Student: What surface of the target, an acyl carrier protein from Pseudomonadota, does this 86-residue minibinder cover?

The target sequence is: MASNYDDILQKLNEHLKQFCPPEIEITPDTDLINQLAIDSVKLLNLVMEIEDEFDISVPLNALADVQTVHELANLIHQIKSAQ

The starting binder is: SNDPQALKNIFEDLADRTTEAADAGDKRALRGIRGESKSTIAAIKAGKFPQYTPKEQKMYIFLFQFLIAVIMHKKARIDAAEAANN

Predicted starting complex, target first:
């Protein structure tokens, strides 16, 4: 069954919390690079976790359009919907 | 004027070529793409893309660094597969 956007967002937030201090509040507008300080290796690990969680293949070229948590969740949702 | 899509186009080209090279096991191509990625980072830091805000420049530097990490991961997987075939 394809996940709806809200379910995707909730699961994405769970993955993102492992990369930031527990006191950081993650919102859909949170900037992945500037506010979460995710480095390149952490992003690689996050992408692999997303691919396993949602059973998708994330096109690397699509990441240029993604800056915020909500934009990443939207990309996941679009990929799932196209399956 | 300076193309507002210049870095996005470069990134998408290098990302597509990374996927193709990794799927083909082509370590020489991966090395070249890594070099192109490093050269692009250096060009951003040298001010060659003034059409981008500092925030956008930081984002693209990060994306090219991410692509380098992907390349190194794919190379390690190719090396492991080659070692397993002995």
């Amino acid at each position: 069954m394809a996940s709806n956007y809200d379910d995707i967002l909730q699961k994405l937030n769970e993955h993102l919390k492992q990369f930031c201090p527990p006191e950081i509040e993650i919102t859909p507008d949170t900037d992945l690079i500037n506010q979460l300080a995710i480095d390149s290796v952490k992003l690689l690990n996050l992408v692999m976790e997303i691919e396993d969680e949602f059973d998708i293949s994330v096109p690397l070229n699509a990441l240029a359009d993604v800056q915020t948590v909500h934009e990443l969740a939207n990309l996941i949702h679009q990929i799932k919907s196209a399956q | 004027s300076n193309d507002p899509q210049a870095l996005k186009n470069i990134f998408e080209d290098l990302a597509d070529r990374t996927t193709e090279a990794a799927d083909a096991g082509d370590k020489r191509a991966l090395r070249g793409i890594r070099g192109e990625s490093k050269s692009t980072i250096a060009a951003i830091k040298a001010g060659k893309f003034p059409q981008y805000t500092p925030k956008e420049q930081k984002m693209y530097i990060f994306l090219f660094q991410f692509l380098i990490a992907v390349i190194m991961h794919k190379k390690a997987r190719i090396d492991a597969a080659e070692a397993a075939n002995n």

Tutor: It covers a largely helical patch where the target's hydrophobic I33, I38, L43, L44, L60, L63 and A64 lie among polar residues such as S40, N61, D65 and Q67. The binder meets it with helices 1 and 3. All structures and outcomes here are computed, not measured. Each round modifies the incumbent, the best design so far, and is judged against it.

Student: Do the binder substitutions K55R and L63F compromise recognition of the target?

Tutor: Yes, predicted recognition suffers. On helix 3, R55 gains a salt bridge to target D31, and F63 reaches target I33 and L63 as well as A64. These added contacts don't explain the loss, and the pair is dropped.

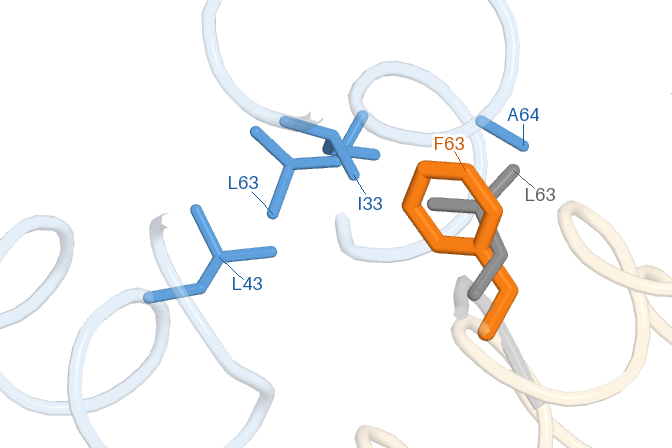
Binder L63F beside target I33, L43, L63 and A64, with the old side chain gray, the new one orange and target residues blue. Only one of the repeated predictions is pictured each time, with dashes for its possible hydrogen bonds; the text counts only contacts that most of the models share.

Student: I only have budget for improved binding. Does F11W with M59R qualify?

Tutor: It doesn't; predicted binding is about flat. On helix 1, W11 keeps target A64 but loses N61. On helix 3, R59 adds hydrogen bonds to the backbone of target A64 and V66. The effects may cancel, and the starting design stays.

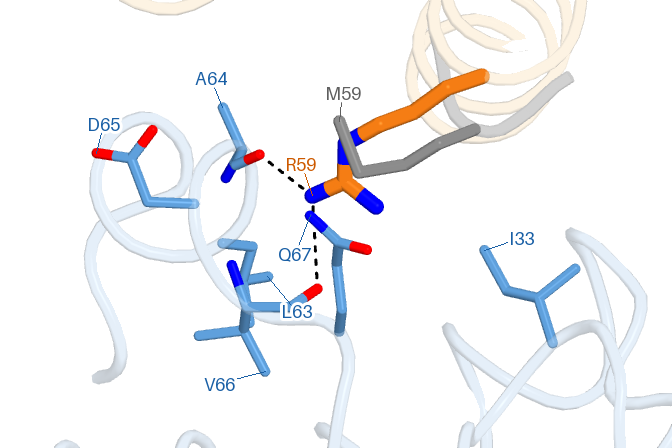
Binder M59R near target A64, D65, V66 and Q67.

Student: What is the expected outcome of F11L with F66L?

Tutor: Binding is likely severely impaired, and no reliable bound arrangement emerges. Binder F11 lay against target N61 and A64, and F66 against target L43, L44, L60 and L63. Smaller leucines may underfill those sites, though this round can't apportion blame.

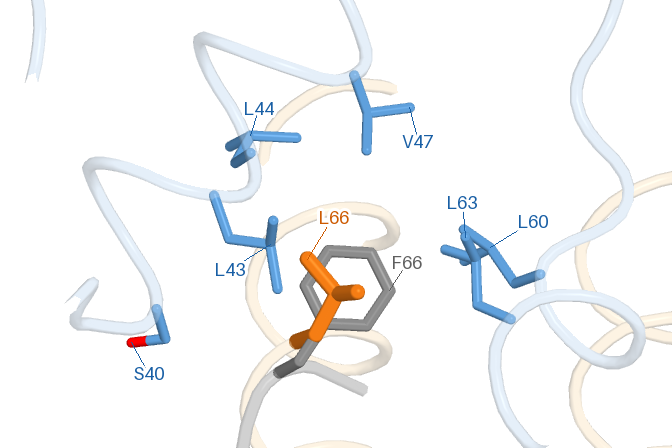
Binder F66L with target L43, L44, L60 and L63.

Student: Does A24K improve affinity?

Tutor: No, predicted affinity is steady. Neither side chain at this helix 1 position makes lasting contact with the target, so little change makes sense. Alanine stays.

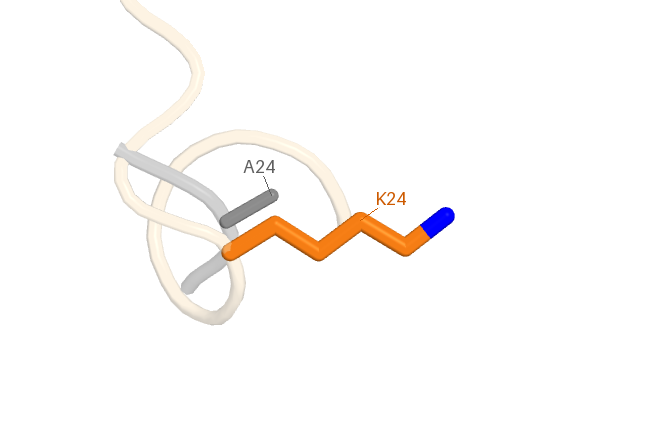
Binder A24K, with no target residue near enough to draw.

Student: Do K8F and A69R compromise recognition?

Tutor: Yes, predicted recognition falls sharply, and the binder's placement becomes uncertain. K8F removes helix 1's salt bridge to target D65. A69R puts a long, charged side chain where alanine only grazed target S40 and L44. Either lost attraction or crowding could be responsible.

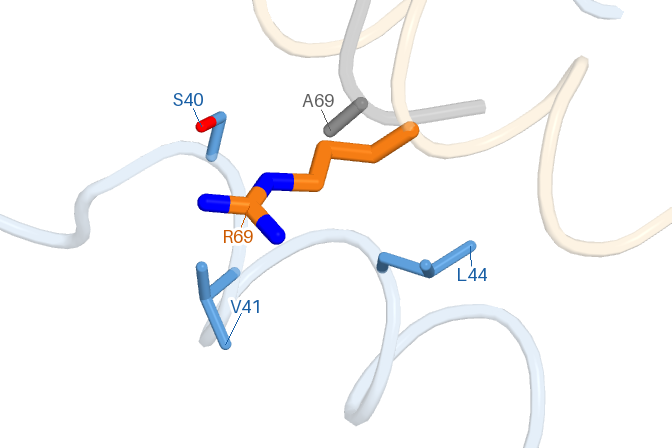
Binder A69R beside target S40, V41 and L44.

Student: Does M59R alone earn a place in my budget?

Tutor: It does; predicted binding goes up, making this the incumbent. Arginine retains methionine's contact with target Q67 and adds hydrogen bonds to the backbone of A64 and V66, although binder L63 loosens against A64. Arginine's donor groups suit backbone carbonyls, which probably explains the gain. It also suggests that F11W offset this benefit earlier.

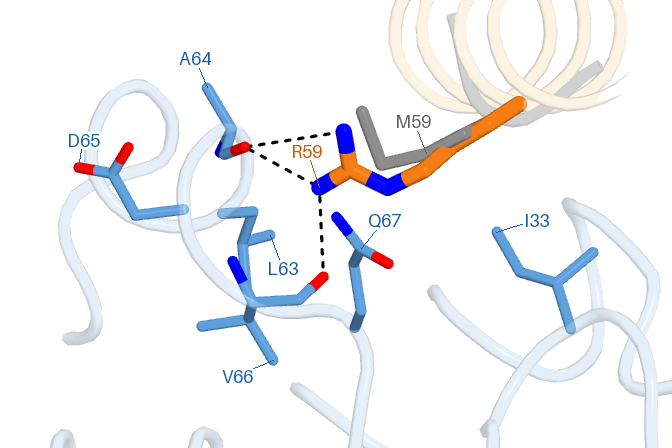
Binder M59R alongside target A64, D65, V66 and Q67.

Student: What should I expect from Q65P?

Tutor: Likely weaker binding than the incumbent's. Both residues merely brush target S40, so the contacts offer no explanation. Proline lacks a backbone amide hydrogen and may distort helix 3 right beside binder F66.

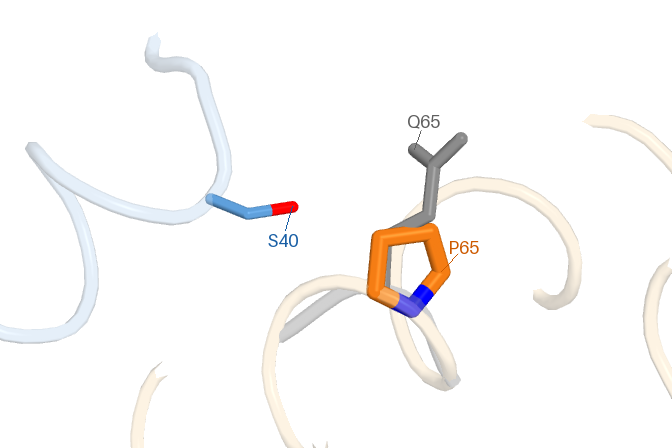
Binder Q65P near target S40.

Student: Does T18S with F66W raise affinity?

Tutor: No, predicted affinity drops steeply. On helix 1, S18 loses threonine's faint contact with target L60. W66 meets the same target residues as phenylalanine did: S40, L43, L44, L60 and L63. The larger ring may fit poorly, but its effect isn't separated from that of T18S.

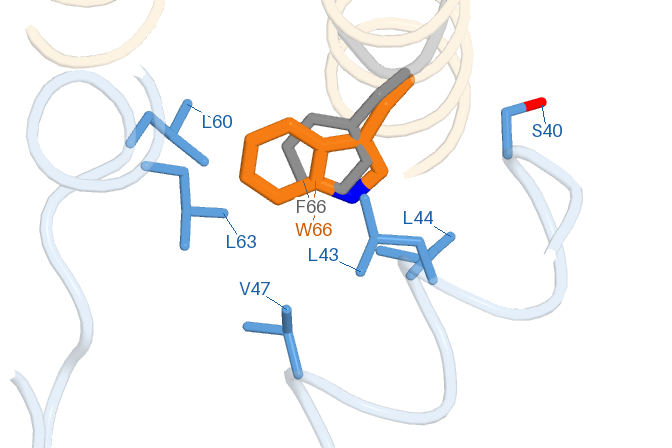
Binder F66W among target S40, L43, L44, L60 and L63.

Student: Does F11L by itself compromise recognition?

Tutor: Yes, severely, and the prediction no longer settles on a bound position. Leucine is hydrophobic too, but apparently can't replace the flat ring against target N61 and A64. This substitution could account for the earlier loss with F66L, leaving that partner's effect unknown.

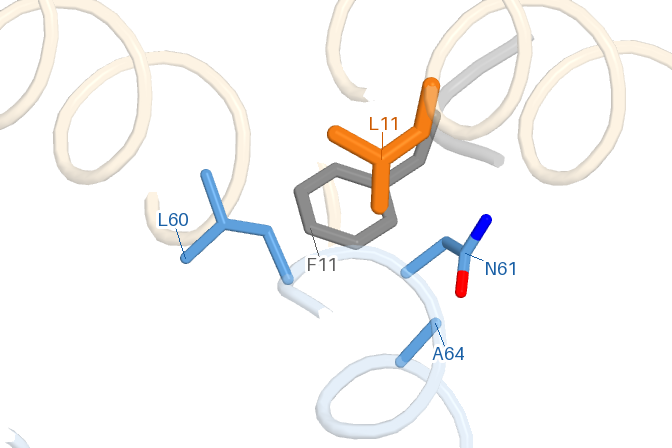
Binder F11L near target L60, N61 and A64.

Student: Does R59Y qualify as an improvement?

Tutor: It doesn't; predicted binding goes far down. Tyrosine retains contact with target Q67, reaches I33, and hydrogen-bonds to the backbone of target L63, A64 and V66. Those contacts don't explain the loss. Perhaps a rigid ring fits badly where flexible methionine and arginine are accommodated, and arginine's charge may also suit this acidic target.

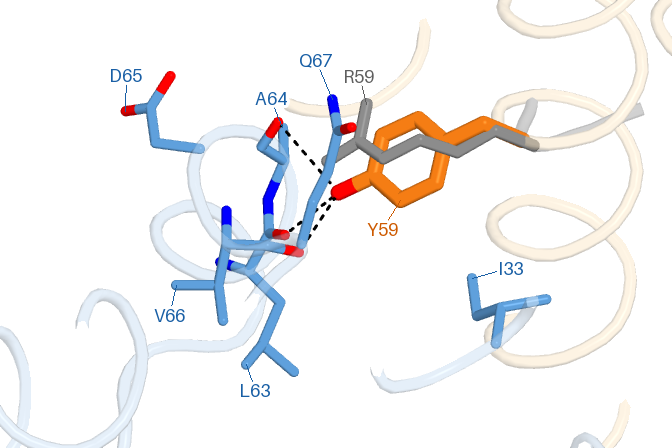
Binder R59Y with target I33, L63, A64, V66 and Q67.

Student: How is A15S expected to compare with the incumbent?

Tutor: Binding is likely impaired. Both residues sit on helix 1 against target L60 and N61. Serine may pay a price for burying its hydroxyl beside leucine without a good hydrogen-bond partner.

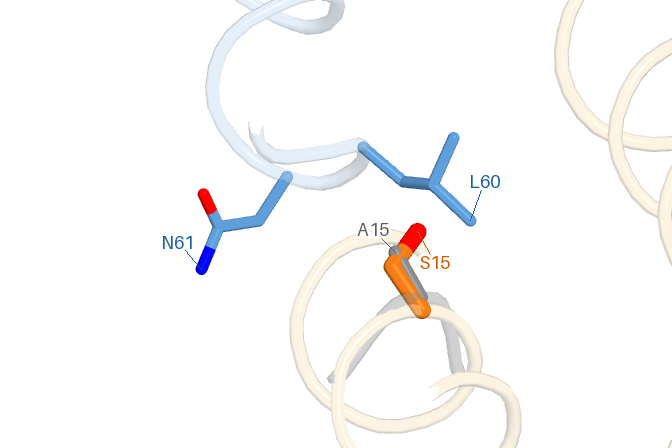
Binder A15S beside target L60 and N61.

Student: Do Q65I and F66Y improve affinity?

Tutor: No, modelled affinity drops. I65 still only skims target S40, and Y66 keeps phenylalanine's neighbors, while binder T18 and L67 settle against target L60. A hydroxyl may be unwelcome among the target's leucines, but isoleucine could also contribute.

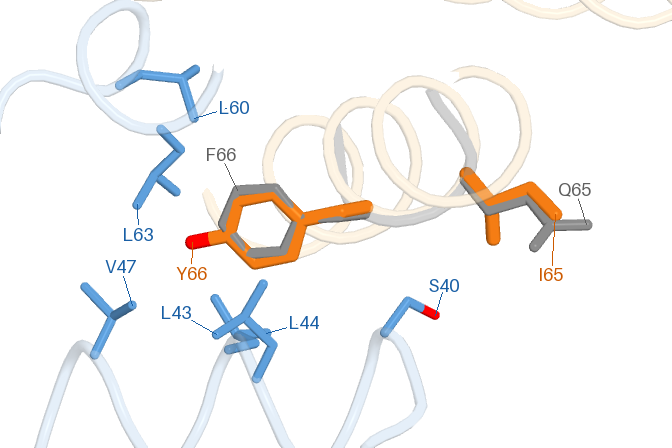
Binder F66Y and Q65I with target S40, L43, L44, L60 and L63.

Student: Does L67V compromise recognition?

Tutor: No, predicted recognition is essentially unaffected. Shortening this helix 3 side chain removes only a glancing contact with target L60, which apparently contributes little. The incumbent keeps leucine.

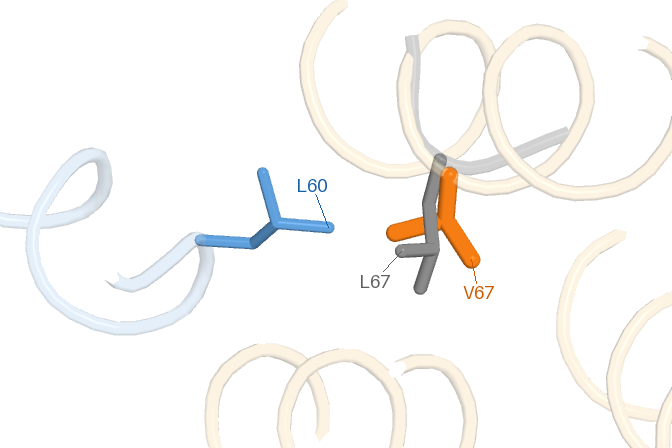
Binder L67V near target L60.

Student: Would Q5R with K55E qualify for my budget?

Tutor: It wouldn't; computed binding is about level. Binder position 5, on helix 1, has no persistent target contact either way, and E55 gives up only a marginal touch on target N34. Neither is carried forward.

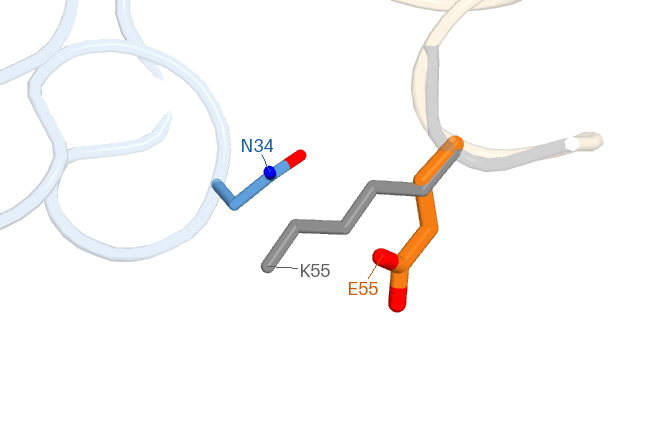
Binder K55E near target N34.

Student: What is the forecast for F62Y with L67Y?

Tutor: Likely much weaker binding, with no dependable placement of the binder. On helix 3, F62 nestled among target I33, I38, D39, S40 and L43, where an added hydroxyl may not fit. Tyrosine at 67 could instead crowd target L60; the pair leaves this unresolved.

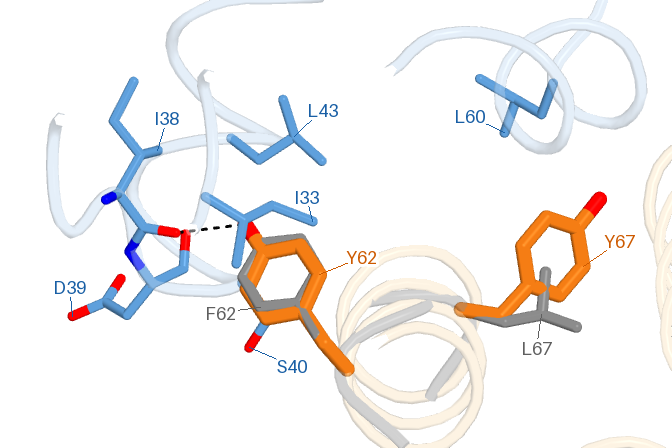
Binder F62Y and L67Y with target I33, I38, D39, S40, L43 and L60.

Student: Do E12Q and Q65D improve affinity?

Tutor: Yes, predicted affinity improves, and both join M59R in the incumbent. On helix 1, E12 touched target N61 but held a negative charge near target D65. Neutral Q12 keeps that N61 contact, hydrogen-bonds to its backbone and reaches target A64. The binder's new D65 only grazes target S40, as glutamine did. The contact changes center on position 12, but neither substitution appears alone, so the gain belongs to the pair.

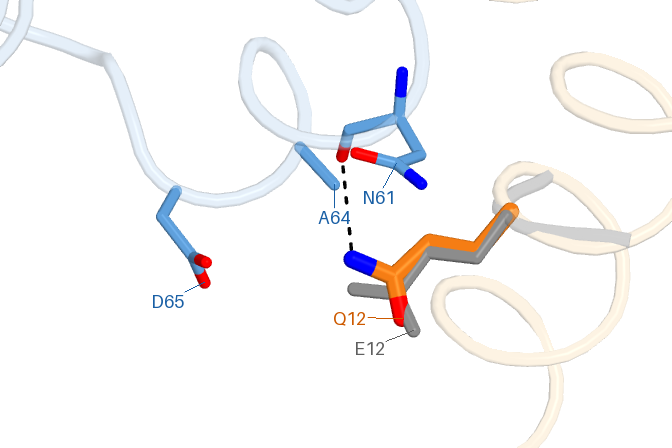
Binder E12Q beside target N61, A64 and D65.

Student: Does A15L with F66I compromise recognition?

Tutor: Yes, predicted recognition is badly compromised, and the bound geometry is uncertain. Leucine may overfill alanine's space against target L60 and N61, while branched isoleucine may cover the target's leucine cluster less well than phenylalanine. Either or both could matter.

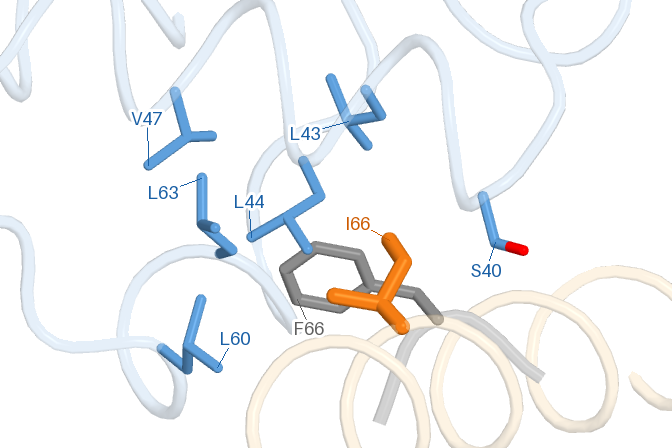
Binder F66I among target L43, L44, L60 and L63.

Student: Does V70L qualify as a gain?

Tutor: It doesn't; expected binding goes down. On helix 3, valine rests against target L60, and leucine reaches L44 as well. The extra contact doesn't explain the decline, though a longer side chain might disturb nearby packing.

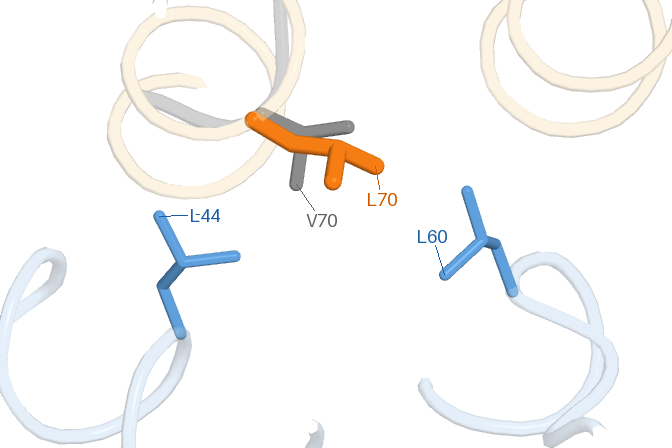
Binder V70L beside target L44 and L60.

Student: What is the expected outcome of L63V in the binder?

Tutor: Binding is likely greatly impaired. Leucine only lightly touched target L63 and A64, and valine retains just the faint A64 contact. Elsewhere, binder Q12 loses its hydrogen bond to target N61 and its packing against A64, and binder D16 loosens against N61. New contacts with target S40 and L60 don't compensate. Valine, shorter and less suited to helices, may shift how both helices sit.

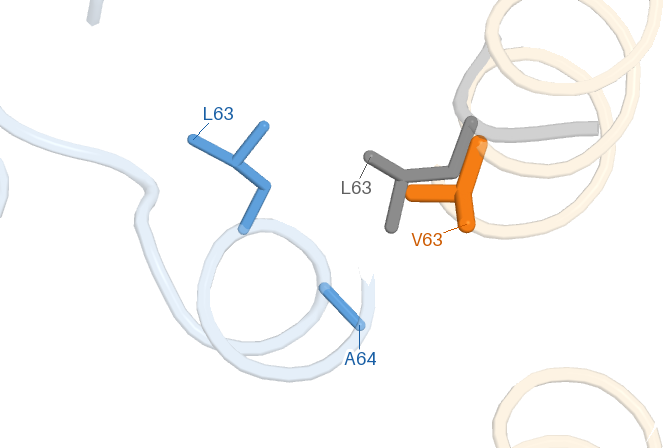
Binder L63V near target L63 and A64.

Student: Which design comes out best overall?

Tutor: The one carrying E12Q, M59R and Q65D. It is predicted to bind far better than the start, with a confidently modelled interface.

Its sequence is: SNDPQALKNIFQDLADRTTEAADAGDKRALRGIRGESKSTIAAIKAGKFPQYTPKEQKRYIFLFDFLIAVIMHKKARIDAAEAANN

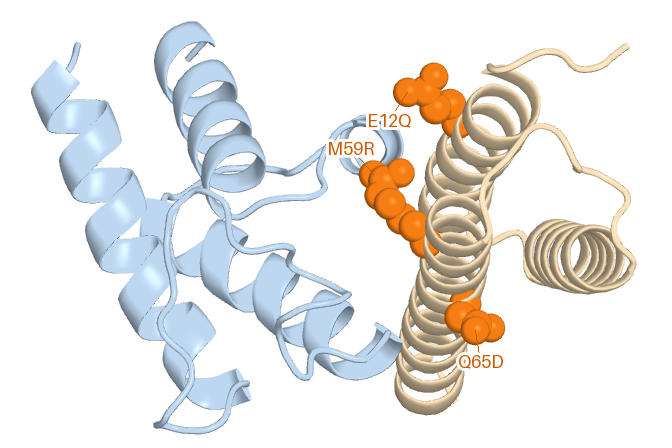
The whole final complex, with the target pale blue, the binder pale orange and side chains that differ from the start as orange spheres.

Student: What does this target want from a binder?

Tutor: The predictions favor a closely fitted hydrophobic center: binder F62 against target I33, I38 and L43, binder F66 across the leucine cluster, F11 on target A64, and compact A15 and V70 against target L60. Single substitutions support keeping binder F11, A15, V70 and even the lightly contacting L63. Every variant altering F62 or F66 fares worse, but each carries a second substitution, so that evidence is less direct.

Around the center, they favor arginine at binder 59, donating hydrogen bonds to the target's backbone, and neutral glutamine at 12 together with aspartate at 65. Binder K8 keeps its salt bridge to target D65, and binder D16 its hydrogen bond to target N61.

They disfavor proline at binder 65, tyrosine at 59, serine at 15, valine at 63 and leucine at 11 or 70. Changing charge at binder 5, 24 or 55 brings no predicted gain, and touching more of the target is no guarantee of a better fit.